# Mutating an antibody Fv against a Microlunatus TIGR03086 family protein

Target sequence: MSSSHPDAVGGVCDAVAAVLLDPPPQALDSPTPCSGFDLRALVEHFVGTSGALARLGLDRPLDPDDPWGGGAGSAEGDWAALLRGNLADLARGWGRPEAWSGEAQVGGSRLPRAMLGEMALVEVAAHGWDVARALGRTLELPPPAAERVEQAVAATAVLGRQMGAYGPEMEVPADAPALDRALAQAGRDPRWSPAG

Starting Fv, with heavy (H:) and light (L:) chains each numbered sequentially: VH: EVQLVESGGGLVQPGGSLRLSCAASGFDILFSIIHWVRQSPGKGLEWVARIDVLMGAMRYADSVKGRFTISADTSKNTAYLQMNSLRAEDTAIYYCSRDAEILGNIRYYWGQGTLVTVSS VL: DIQMTQSPILLSASVGDRVTITCRASQDVLYGVAWYQQRTNGSPRLLIYSAKLRASGVPSRFSGSRSGTDFTLTISSLQPEDIADYYCQQRYTPPYTFGAGTKVEIK

The predicted pose of the binder on its target:
């Protein structure tokens, strides 16, 4: 395991939070790299999942009736502020080394906290990038954070493809930046841009 | 290949009980939300219940609350609908379906259905 | 429970026609509406989710829109394979209620 798990989480969260400053008011109908999501749908998904993963990192209970939800309708308000708040909580929770050890009770199941942390890194980095591209912006990760994200995607890729969560791995040059390699491994086109 | 196969339907008298199964393949139901939806000629499509399998969180339509129980057995990769105190109006084709949404891919998978007939 | 009032019940049109099916939600459901196609002896097939987003593999002639609590499924040029029953469903809050359905047939 990398000795900089907590530092990498903060780096990813800070970089994504920076992408979210002052979004254009008309952005919600923009296409995203996730072919099934416009920005409105992506935001509502990401608010929900980032909130849930932040709670897990802080060892706080999830909503037993809708544990991964909570994002519905969030695009109607100040969604960027909601996401930035969730990212701050996520960084605080997963920035603690003990958050990565042992198991967490998630509903009726006990799950490895390391696995939940890997999922949190992938969720923040991948959807942070999706939002950045939808806004016409660039997600720039510090190099150690980008490399850590690549490791997290690799650690989850086999299961993610078996479950249908990742698309087929895309080709990138061997010398591509670490974030581009991570995105391609998760089935995203790192060169995606809004049409027109 | 993702598949959902329902079974356990049949003819039952009013007041009787029946357990439907939804056998899943091609994915792990532990990380899934599974729904039961029924369809009858007089009422069309009606949502019945859902379970978030990981969390064990269940929701029910008012028309079945207290009589039906949704559950899952992850060791068999199967969801169930236990139907008690059956009534004629429960006669329908019962479908199970799976919501799948990870990293921007939204898919709703449906089984082919199993017929439940409640008749004297 | 949120009621989804779907109209018309029966829609008869010619190949190539633009057809429109509507649903009205009894309460605000934001964009939480899905549209399904069901052919004879088939299971429901998702066409539109989040009111306006087309599901994978669905032809581009299908589109969805929202105006407040009014939701519309449009087929821009009806094809013979579009003969089916169509249903709306709100997915905003349980119970996830369906409209009564619209039977679409070719004249």
């Amino acid at each position: 395991m990398s000795s900089s798990h907590p530092d990498a989480v903060g780096g990813v969260c800070d970089a994504v939070a920076a992408v979210l400053l002052d979004p254009p008011p008309q952005a919600l109908d923009s296409p995203t790299p996730c072919s099934g999501f416009d920005l409105r749908a992506l935001v509502e998904h990401f608010v929900g999942t980032s909130g849930a993963l932040a709670r897990l990192g802080l060892d706080r209970p999830l909503d037993p009736d809708d544990p991964w939800g909570g994002g519905a309708g969030s695009a109607e308000g100040d969604w960027a502020a909601l996401l930035r708040g969730n990212l701050a909580d996520l960084a605080r929770g997963w920035g603690r080394p003990e958050a990565w050890s042992g198991e967490a009770q998630v509903g009726g199941s006990r799950l490895p906290r390391a696995m939940l942390g890997e999922m949190a890194l992938v969720e923040v980095a991948a959807h942070g990038w999706d939002v950045a591209r939808a806004l016409g912006r660039t997600l720039e990760l510090p190099p150690p954070a980008a490399e850590r994200v690549e490791q997290a995607v690799a650690a989850t890729a086999v299961l993610g493809r078996q479950m249908g969560a990742y698309g087929p791995e895309m080709e990138v040059p061997a010398d591509a930046p670490a974030l581009d390699r991570a995105l391609a491994q998760a089935g995203r086109d790192p060169r995606w841009s809004p049409a027109g | 290949e993702v598949q959902l196969v329902e079974s356990g339907g049949g003819l039952v008298q009013p007041g009787g009980s029946l357990r439907l199964s939804c056998a899943a393949s091609g994915f792990d139901i532990l990380f899934s939300i599974i729904h039961w939806v029924r369809q009858s000629p007089g009422k069309g499509l009606e949502w019945v219940a859902r379970i978030d399998v990981l969390m064990g969180a269940m929701r029910y339509a008012d028309s079945v609350k207290g009589r039906f129980t949704i559950s899952a057995d992850t060791s068999k990769n199967t969801a169930y609908l236990q139907m008690n105190s059956l009534r004629a109006e429960d006669t329908a084709i019962y479908y199970c379906s799976r919501d799948a949404e990870i990293l921007g891919n939204i898919r709703y998978y449906w089984g082919q259905g199993t017929l439940v007939t409640v008749s004297s | 429970d949120i009621q989804m009032t779907q109209s018309p019940i029966l829609l008869s049109a010619s190949v190539g026609d633009r057809v429109t099916i509507t649903c009205r939600a009894s309460q605000d459901v934001l964009y939480g509406v899905a549209w399904y196609q069901q052919r004879t002896n088939g299971s429901p097939r998702l066409l539109i989710y989040s009111a306006k987003l087309r599901a994978s593999g669905v032809p581009s002639r299908f589109s969805g829109s929202r105006s407040g609590t009014d939701f519309t499924l449009t087929i821009s040029s009806l094809q013979p394979e579009d003969i089916a029953d169509y249903y709306c469903q709100q997915r905003y809050t349980p119970p996830y209620t369906f409209g009564a359905g619209t039977k679409v047939e070719i004249k």

Every structure and outcome here comes from computational prediction rather than measurement.

## Trial 1: H:p.Leu54Thr

Problem: Does H:p.Leu54Thr in CDR-H2 leave predicted binding better or worse than at the start?

Solution: Far worse. H:Leu54 rests against target Val106 and Leu111 and makes a backbone hydrogen bond to target Ser109. With threonine, no reliable binding pose emerges, probably because a short, polar side chain covers this hydrophobic patch poorly. The starting Fv remains the working design.

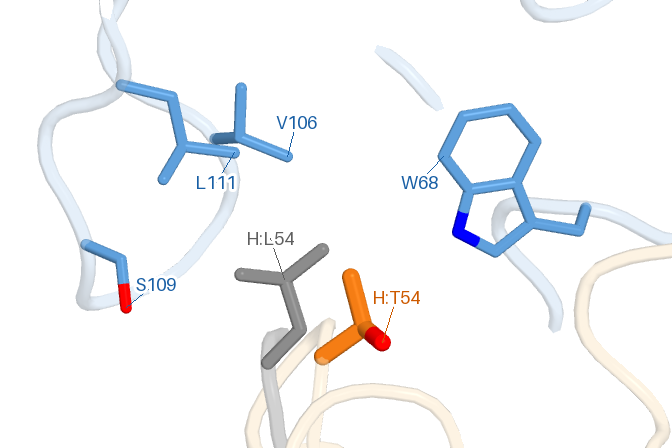
H:p.Leu54Thr overlaid on the earlier pose, with the old side chain gray, the new one orange, and target Trp68, Val106, Ser109 and Leu111 blue. Dashes in these pictures mark polar contacts in a single prediction; the text goes by what most predictions agree on, which may be fewer bonds.

## Trial 2: H:p.Glu101Lys and H:p.Asn105Pro

Problem: Are H:p.Glu101Lys and H:p.Asn105Pro, both in CDR-H3, likely to hurt the interaction?

Solution: No, they are predicted to help. H:Asn105 only grazes target Ala165, whereas proline nestles against target Gly36 and Phe37. H:Lys101 gives up the glutamate's contact with that phenylalanine and brushes target His45. H:Ile106 also leaves target Phe37, while H:Leu54 and H:Ile102 gain target Trp68.

Proline may stiffen the loop in a useful shape, but neither mutation can be credited alone. Both enter the working design.

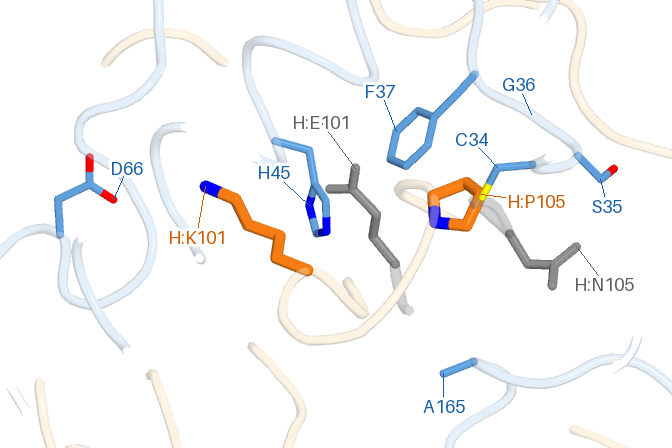
H:p.Glu101Lys and H:p.Asn105Pro with target Gly36, Phe37, His45, Asp66 and Ala165.

## Trial 3: H:p.Ala100Ile

Problem: Say whether H:p.Ala100Ile in CDR-H3 raises predicted binding.

Solution: It does. H:Ala100 has no lasting contact with the target, but isoleucine reaches target Met163. The larger hydrocarbon side chain plausibly fills space beside the nonpolar methionine. The mutation is kept.

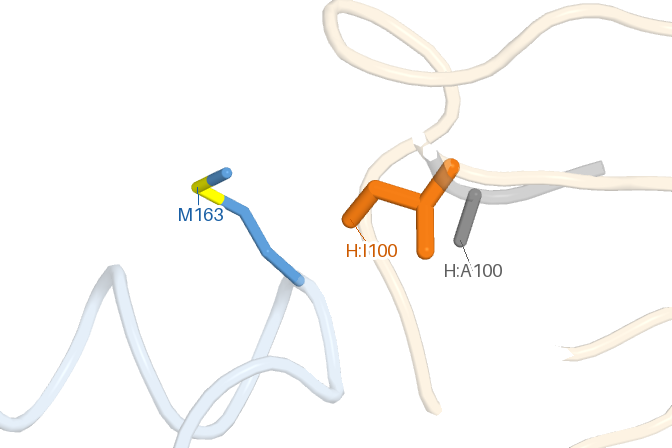
H:p.Ala100Ile with target Met163.

## Trial 4: H:p.Ala57Asp

Problem: If the working design acquires H:p.Ala57Asp in CDR-H2, which way does binding move?

Solution: Sharply downward, the prediction says. H:Ala57 lightly touches target Pro64, and the aspartate variant cannot be placed with confidence. Target Asp63 and Asp65 flank that proline, so repulsion between negative charges is a reasonable guess. Alanine stays.

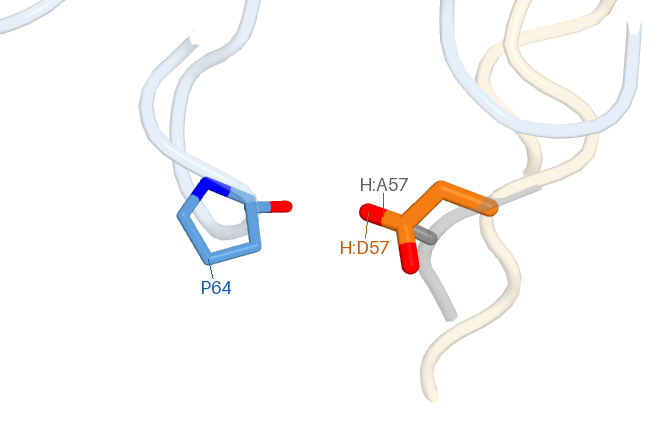
H:p.Ala57Asp with target Pro64.

## Trial 5: L:p.Leu53Ile

Problem: Tell me whether L:p.Leu53Ile in CDR-L2 makes predicted binding better or worse.

Solution: Much worse. L:Leu53 lies against target Asp38, and with isoleucine the complex has no dependable arrangement. Branching nearer the backbone may fit badly, though this contact hardly explains so large a loss. The mutation is dropped.

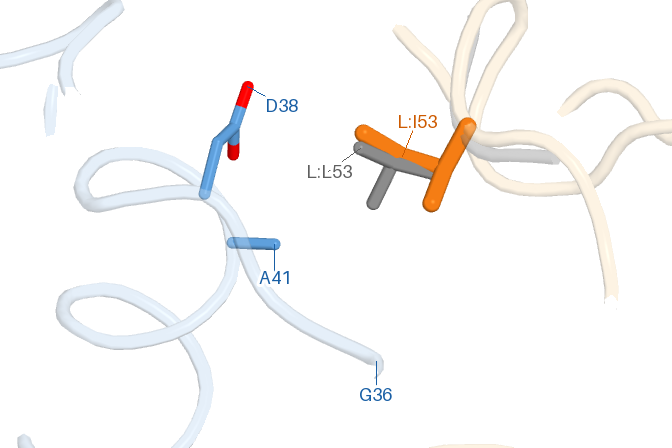
L:p.Leu53Ile overlaid on the earlier pose, with target Gly36, Asp38 and Ala41.

## Trial 6: H:p.Ile102Arg

Problem: Could you say whether H:p.Ile102Arg in CDR-H3 is likely to hurt the interaction?

Solution: Yes, it is predicted to hurt badly. H:Ile102 sits against target Trp68 and Met119, while arginine leaves the pose uncertain. Burying a long, charged side chain among these nonpolar groups is probably costly. Isoleucine is retained.

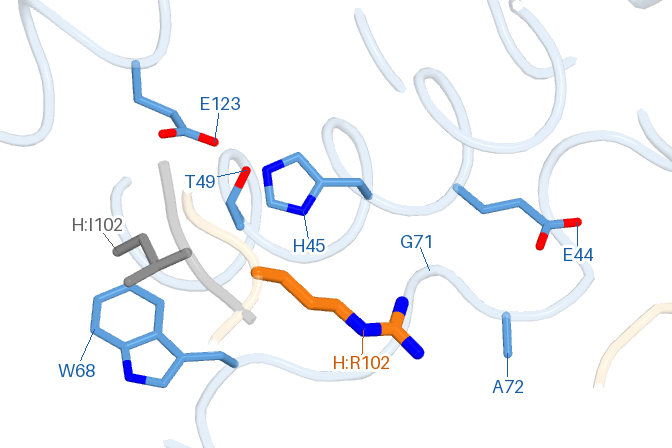
H:p.Ile102Arg with target Glu44, His45, Thr49, Trp68 and Glu123.

## Trial 7: H:p.Leu103Ile

Problem: Say whether H:p.Leu103Ile in CDR-H3 raises binding.

Solution: It doesn't; predicted binding falls. H:Leu103 contacts target Met163 and Ala165 and forms a backbone hydrogen bond to target Glu123. Isoleucine keeps target Ala165 but trades the other interactions for target Met119 and Tyr166. H:Pro105 also loses target Gly36 and Phe37, suggesting that a branch beside the backbone shifts the loop. The working design is unchanged.

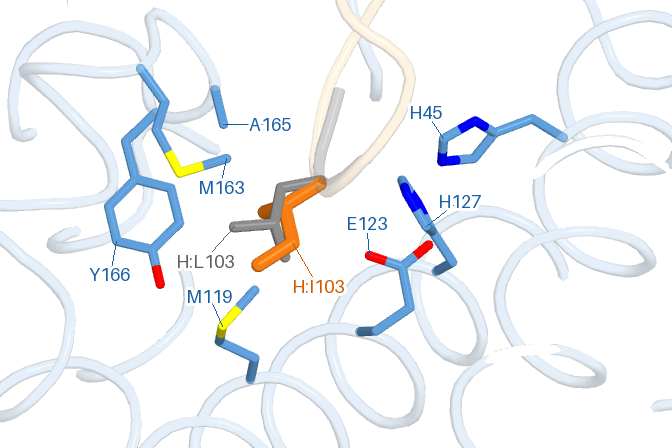
H:p.Leu103Ile with target Met119, Glu123, Met163, Ala165 and Tyr166.

## Trial 8: H:p.Arg50Asn

Problem: Suppose CDR-H2 acquires H:p.Arg50Asn. Where does predicted binding go?

Solution: Steeply down. H:Arg50 hydrogen-bonds to the backbone of target Asp65, and the variant finds no convincing pose. Asparagine is probably too short to make that bond, and it offers the target's acidic loop no positive charge. Arginine stays.

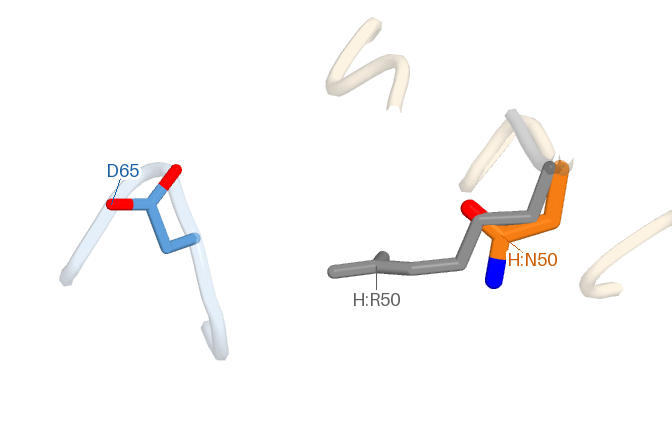
H:p.Arg50Asn overlaid on the earlier pose, with target Asp65.

## Trial 9: H:p.Phe31Val

Problem: With H:p.Phe31Val in CDR-H1, is the Fv expected to bind better or worse than the working design?

Solution: Far worse. H:Phe31 spans target Met119, Leu159 and Met163, whereas the valine variant has no trustworthy placement. Valine is hydrophobic too, but seems too small to bridge this surface. Phenylalanine remains.

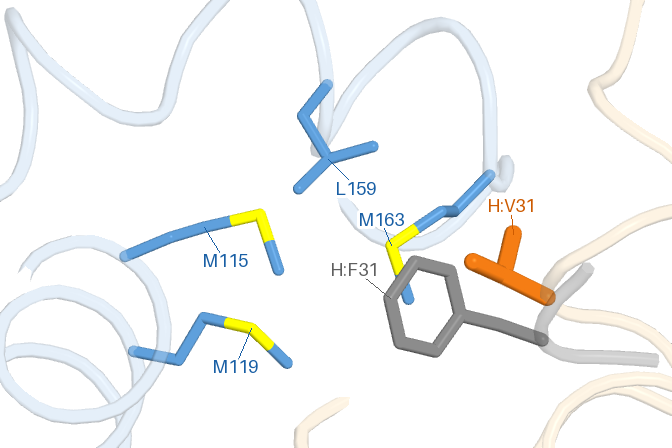
H:p.Phe31Val overlaid on the earlier pose, with target Met115, Met119, Leu159 and Met163.

## Trial 10: L:p.Lys52Tyr

Problem: Is L:p.Lys52Tyr in CDR-L2 likely to harm the interaction?

Solution: No, it is expected to help. L:Lys52 forms salt bridges with target Asp29 and Asp38 but lies near the positive target Arg40. Tyrosine hydrogen-bonds to target Asp38 and leans on both it and the arginine. Elsewhere, H:Lys101 gains a salt bridge with target Asp66 and L:Leu30 meets target Ala72, while L:Leu53 loosens from target Asp38.

Relief of charge repulsion, along with the new contacts, may outweigh the lost salt bridges. Tyrosine joins the working design.

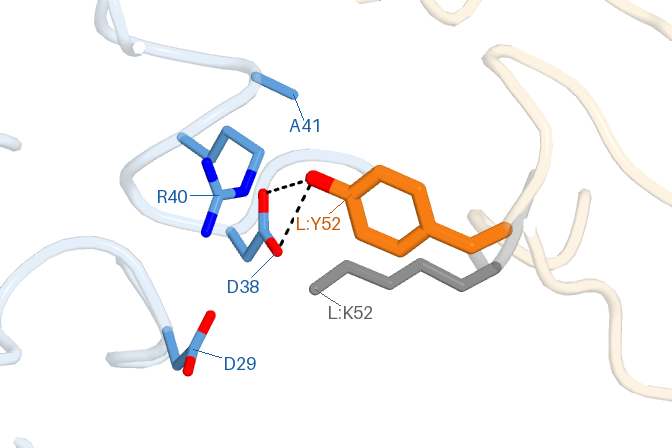
L:p.Lys52Tyr with target Asp29, Asp38, Arg40 and Ala41.

## Trial 11: H:p.Leu103Phe

Problem: Say whether H:p.Leu103Phe in CDR-H3 raises modelled binding.

Solution: It does. Phenylalanine preserves leucine's backbone hydrogen bond to target Glu123 and its contact with target Met163, and adds target Met119, Val122 and Ala165. Like leucine and unlike isoleucine, it is unbranched at its first side-chain carbon, so it may fill more of the pocket without disturbing the loop. It is carried forward.

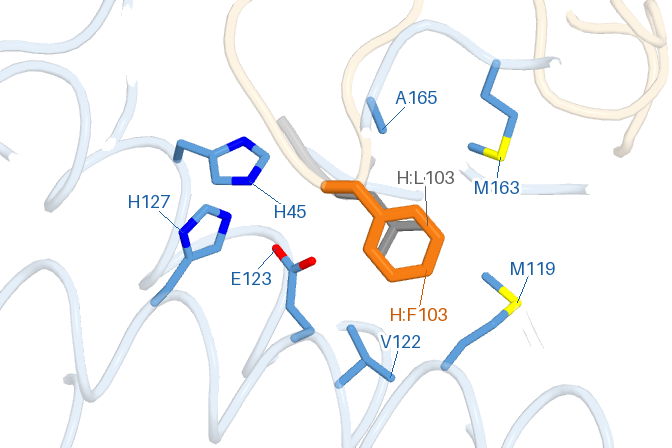
H:p.Leu103Phe with target Met119, Val122, Glu123, Met163 and Ala165.

## Trial 12: L:p.Val33Leu

Problem: If CDR-L1 acquires L:p.Val33Leu, which way does predicted binding move?

Solution: Probably nowhere. Neither valine nor leucine makes a persistent contact with the target, which may be why the extra carbon matters little. The working design keeps valine.

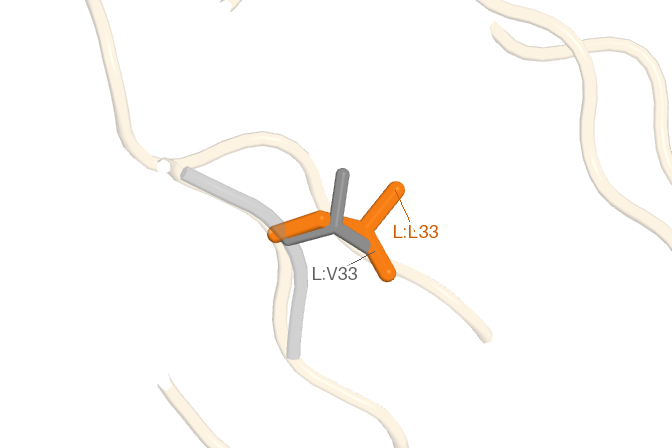
L:p.Val33Leu, with no target residue near enough to draw.

## Trial 13: H:p.Arg59Tyr and L:p.Leu53Met

Problem: Tell me whether H:p.Arg59Tyr in CDR-H2, together with L:p.Leu53Met in CDR-L2, leaves predicted binding better or worse.

Solution: Much worse. H:Arg59 forms a salt bridge with target Asp65, while L:Leu53 now only skims target Gly36, Asp38 and Ala41. The double mutant's pose is unresolved. Neutral tyrosine cannot replace the charge pair, but the light-chain position is also sensitive to isoleucine, so either mutation or both could be responsible. Neither is kept.

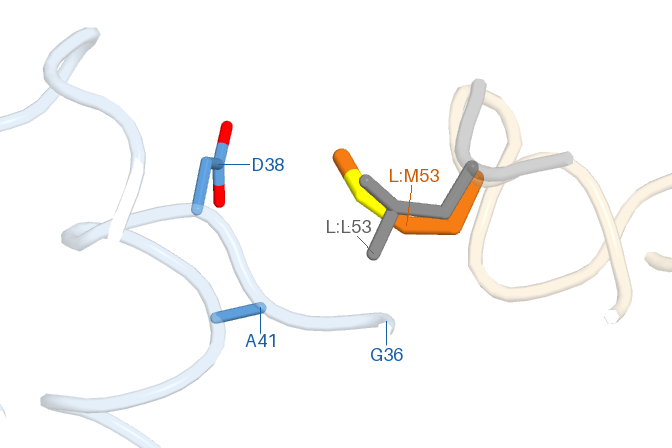
L:p.Leu53Met overlaid on the earlier pose, with target Gly36, Asp38 and Ala41.

## Trial 14: H:p.Asp28Thr

Problem: Would you expect H:p.Asp28Thr in CDR-H1 to hurt the interaction?

Solution: No, predicted binding stays about the same. H:Asp28 grazes target Gln162, and threonine adds only a faint touch on target Leu159. H:Arg107 moves its hydrogen bond from the backbone of target Gly164 to that of Met163, and H:Phe103 loses target Val122. The position appears peripheral, and aspartate stays.

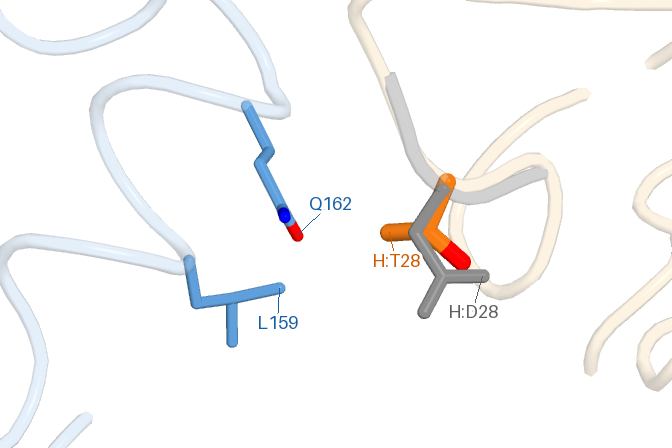
H:p.Asp28Thr with target Leu159 and Gln162.

## Trial 15: H:p.Gly56Pro

Problem: Say whether H:p.Gly56Pro in CDR-H2 raises binding.

Solution: It doesn't; predicted binding drops sharply. Both residues just brush target Gly108, but H:Leu54 loses its backbone hydrogen bond to target Ser109. H:Phe27 also parts from target Gln162, and H:Phe31 from target Met119. Proline's ring may forbid a backbone shape that glycine allows, displacing neighbouring contacts. Glycine is retained.

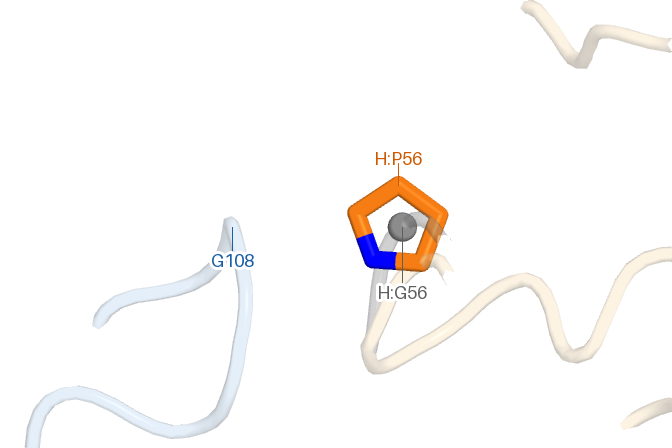
H:p.Gly56Pro with target Gly108.

## Trial 16: H:p.Met58Thr

Problem: Imagine the working design with H:p.Met58Thr in CDR-H2. In which direction does binding move?

Solution: Neither; it is predicted to stay roughly flat. Although this loop is central to the interface, neither side chain steadily engages the target, which probably explains the tolerance. Methionine stays.

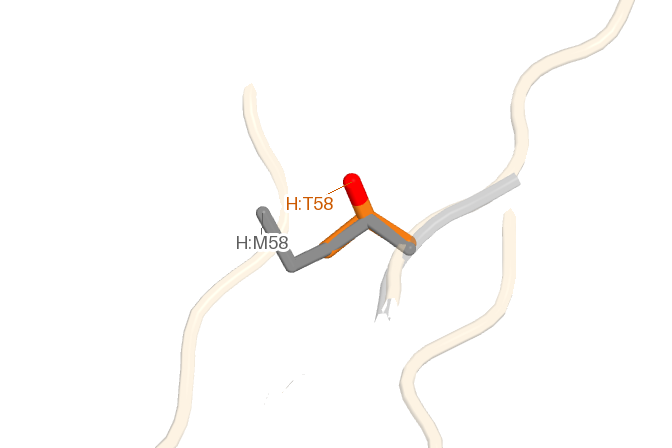
H:p.Met58Thr, with no target residue close enough to show.

## Trial 17: H:p.Ala57Val and H:p.Lys101Ile

Problem: Do H:p.Ala57Val in CDR-H2 and H:p.Lys101Ile in CDR-H3 together make predicted binding better or worse?

Solution: Worse. H:Val57 meets target Pro64 more fully than alanine does. However, H:Ile101 lacks lysine's salt bridge with target Asp66 and its backbone hydrogen bond to target His45, which it merely grazes. H:Phe27 loses target Gln162, and both H:Phe31 and H:Leu54 lose target Trp68. The missing polar interactions are a plausible cause, but the mutations' effects cannot be separated. Both are set aside.

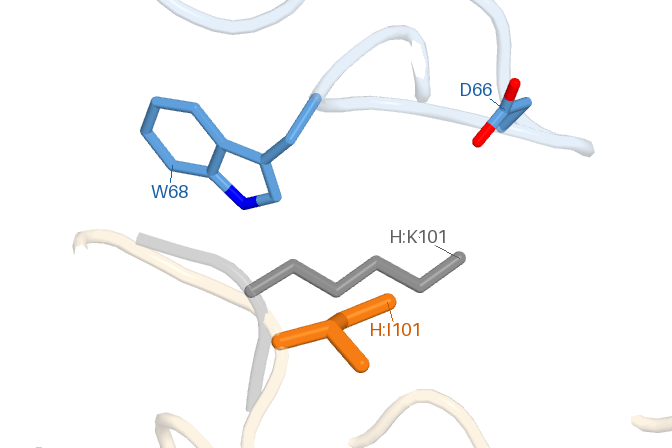
H:p.Lys101Ile with target Asp66 and Trp68.

## The final design

The best design overall carries H:p.Ala100Ile, H:p.Glu101Lys, H:p.Leu103Phe, H:p.Asn105Pro and L:p.Lys52Tyr. It is predicted to bind far better than the starting Fv, with a confidently modelled interface.

Final sequence: VH: EVQLVESGGGLVQPGGSLRLSCAASGFDILFSIIHWVRQSPGKGLEWVARIDVLMGAMRYADSVKGRFTISADTSKNTAYLQMNSLRAEDTAIYYCSRDIKIFGPIRYYWGQGTLVTVSS VL: DIQMTQSPILLSASVGDRVTITCRASQDVLYGVAWYQQRTNGSPRLLIYSAYLRASGVPSRFSGSRSGTDFTLTISSLQPEDIADYYCQQRYTPPYTFGAGTKVEIK

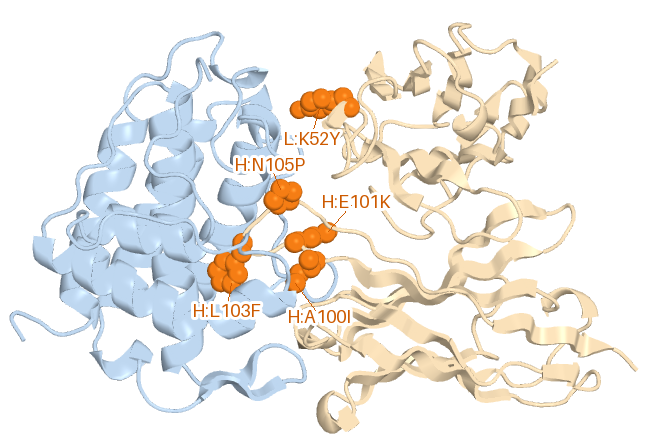
The final complex, with the target pale blue, the binder pale orange and side chains that differ from the start as orange spheres.

## What this target wants

The predictions favor substantial nonpolar side chains against the target surface formed by Trp68, Met119 and Met163: rings at H:Phe31 and H:Phe103, and aliphatic groups at H:Ile100 and H:Ile102. H:Leu54 and H:Met55 extend this hydrophobic cover around target Val106.

At the target's acidic Asp65 and Asp66, they favor positive partners, supplied by H:Arg50, H:Arg59 and H:Lys101. Where target Asp38 adjoins Arg40, the neutral, hydrogen-bonding L:Tyr52 is preferred to lysine. H:Pro105 and L:Tyr49 sit against target Gly36 nearby.

The predictions argue against shrinking H:Phe31, H:Arg50 or H:Leu54, and against replacing H:Ala57 with an acid, H:Ile102 with arginine or H:Gly56 with proline. They also favor matching shape as well as hydrophobicity, since even isoleucine is a poor substitute for leucine at L:53 and H:103.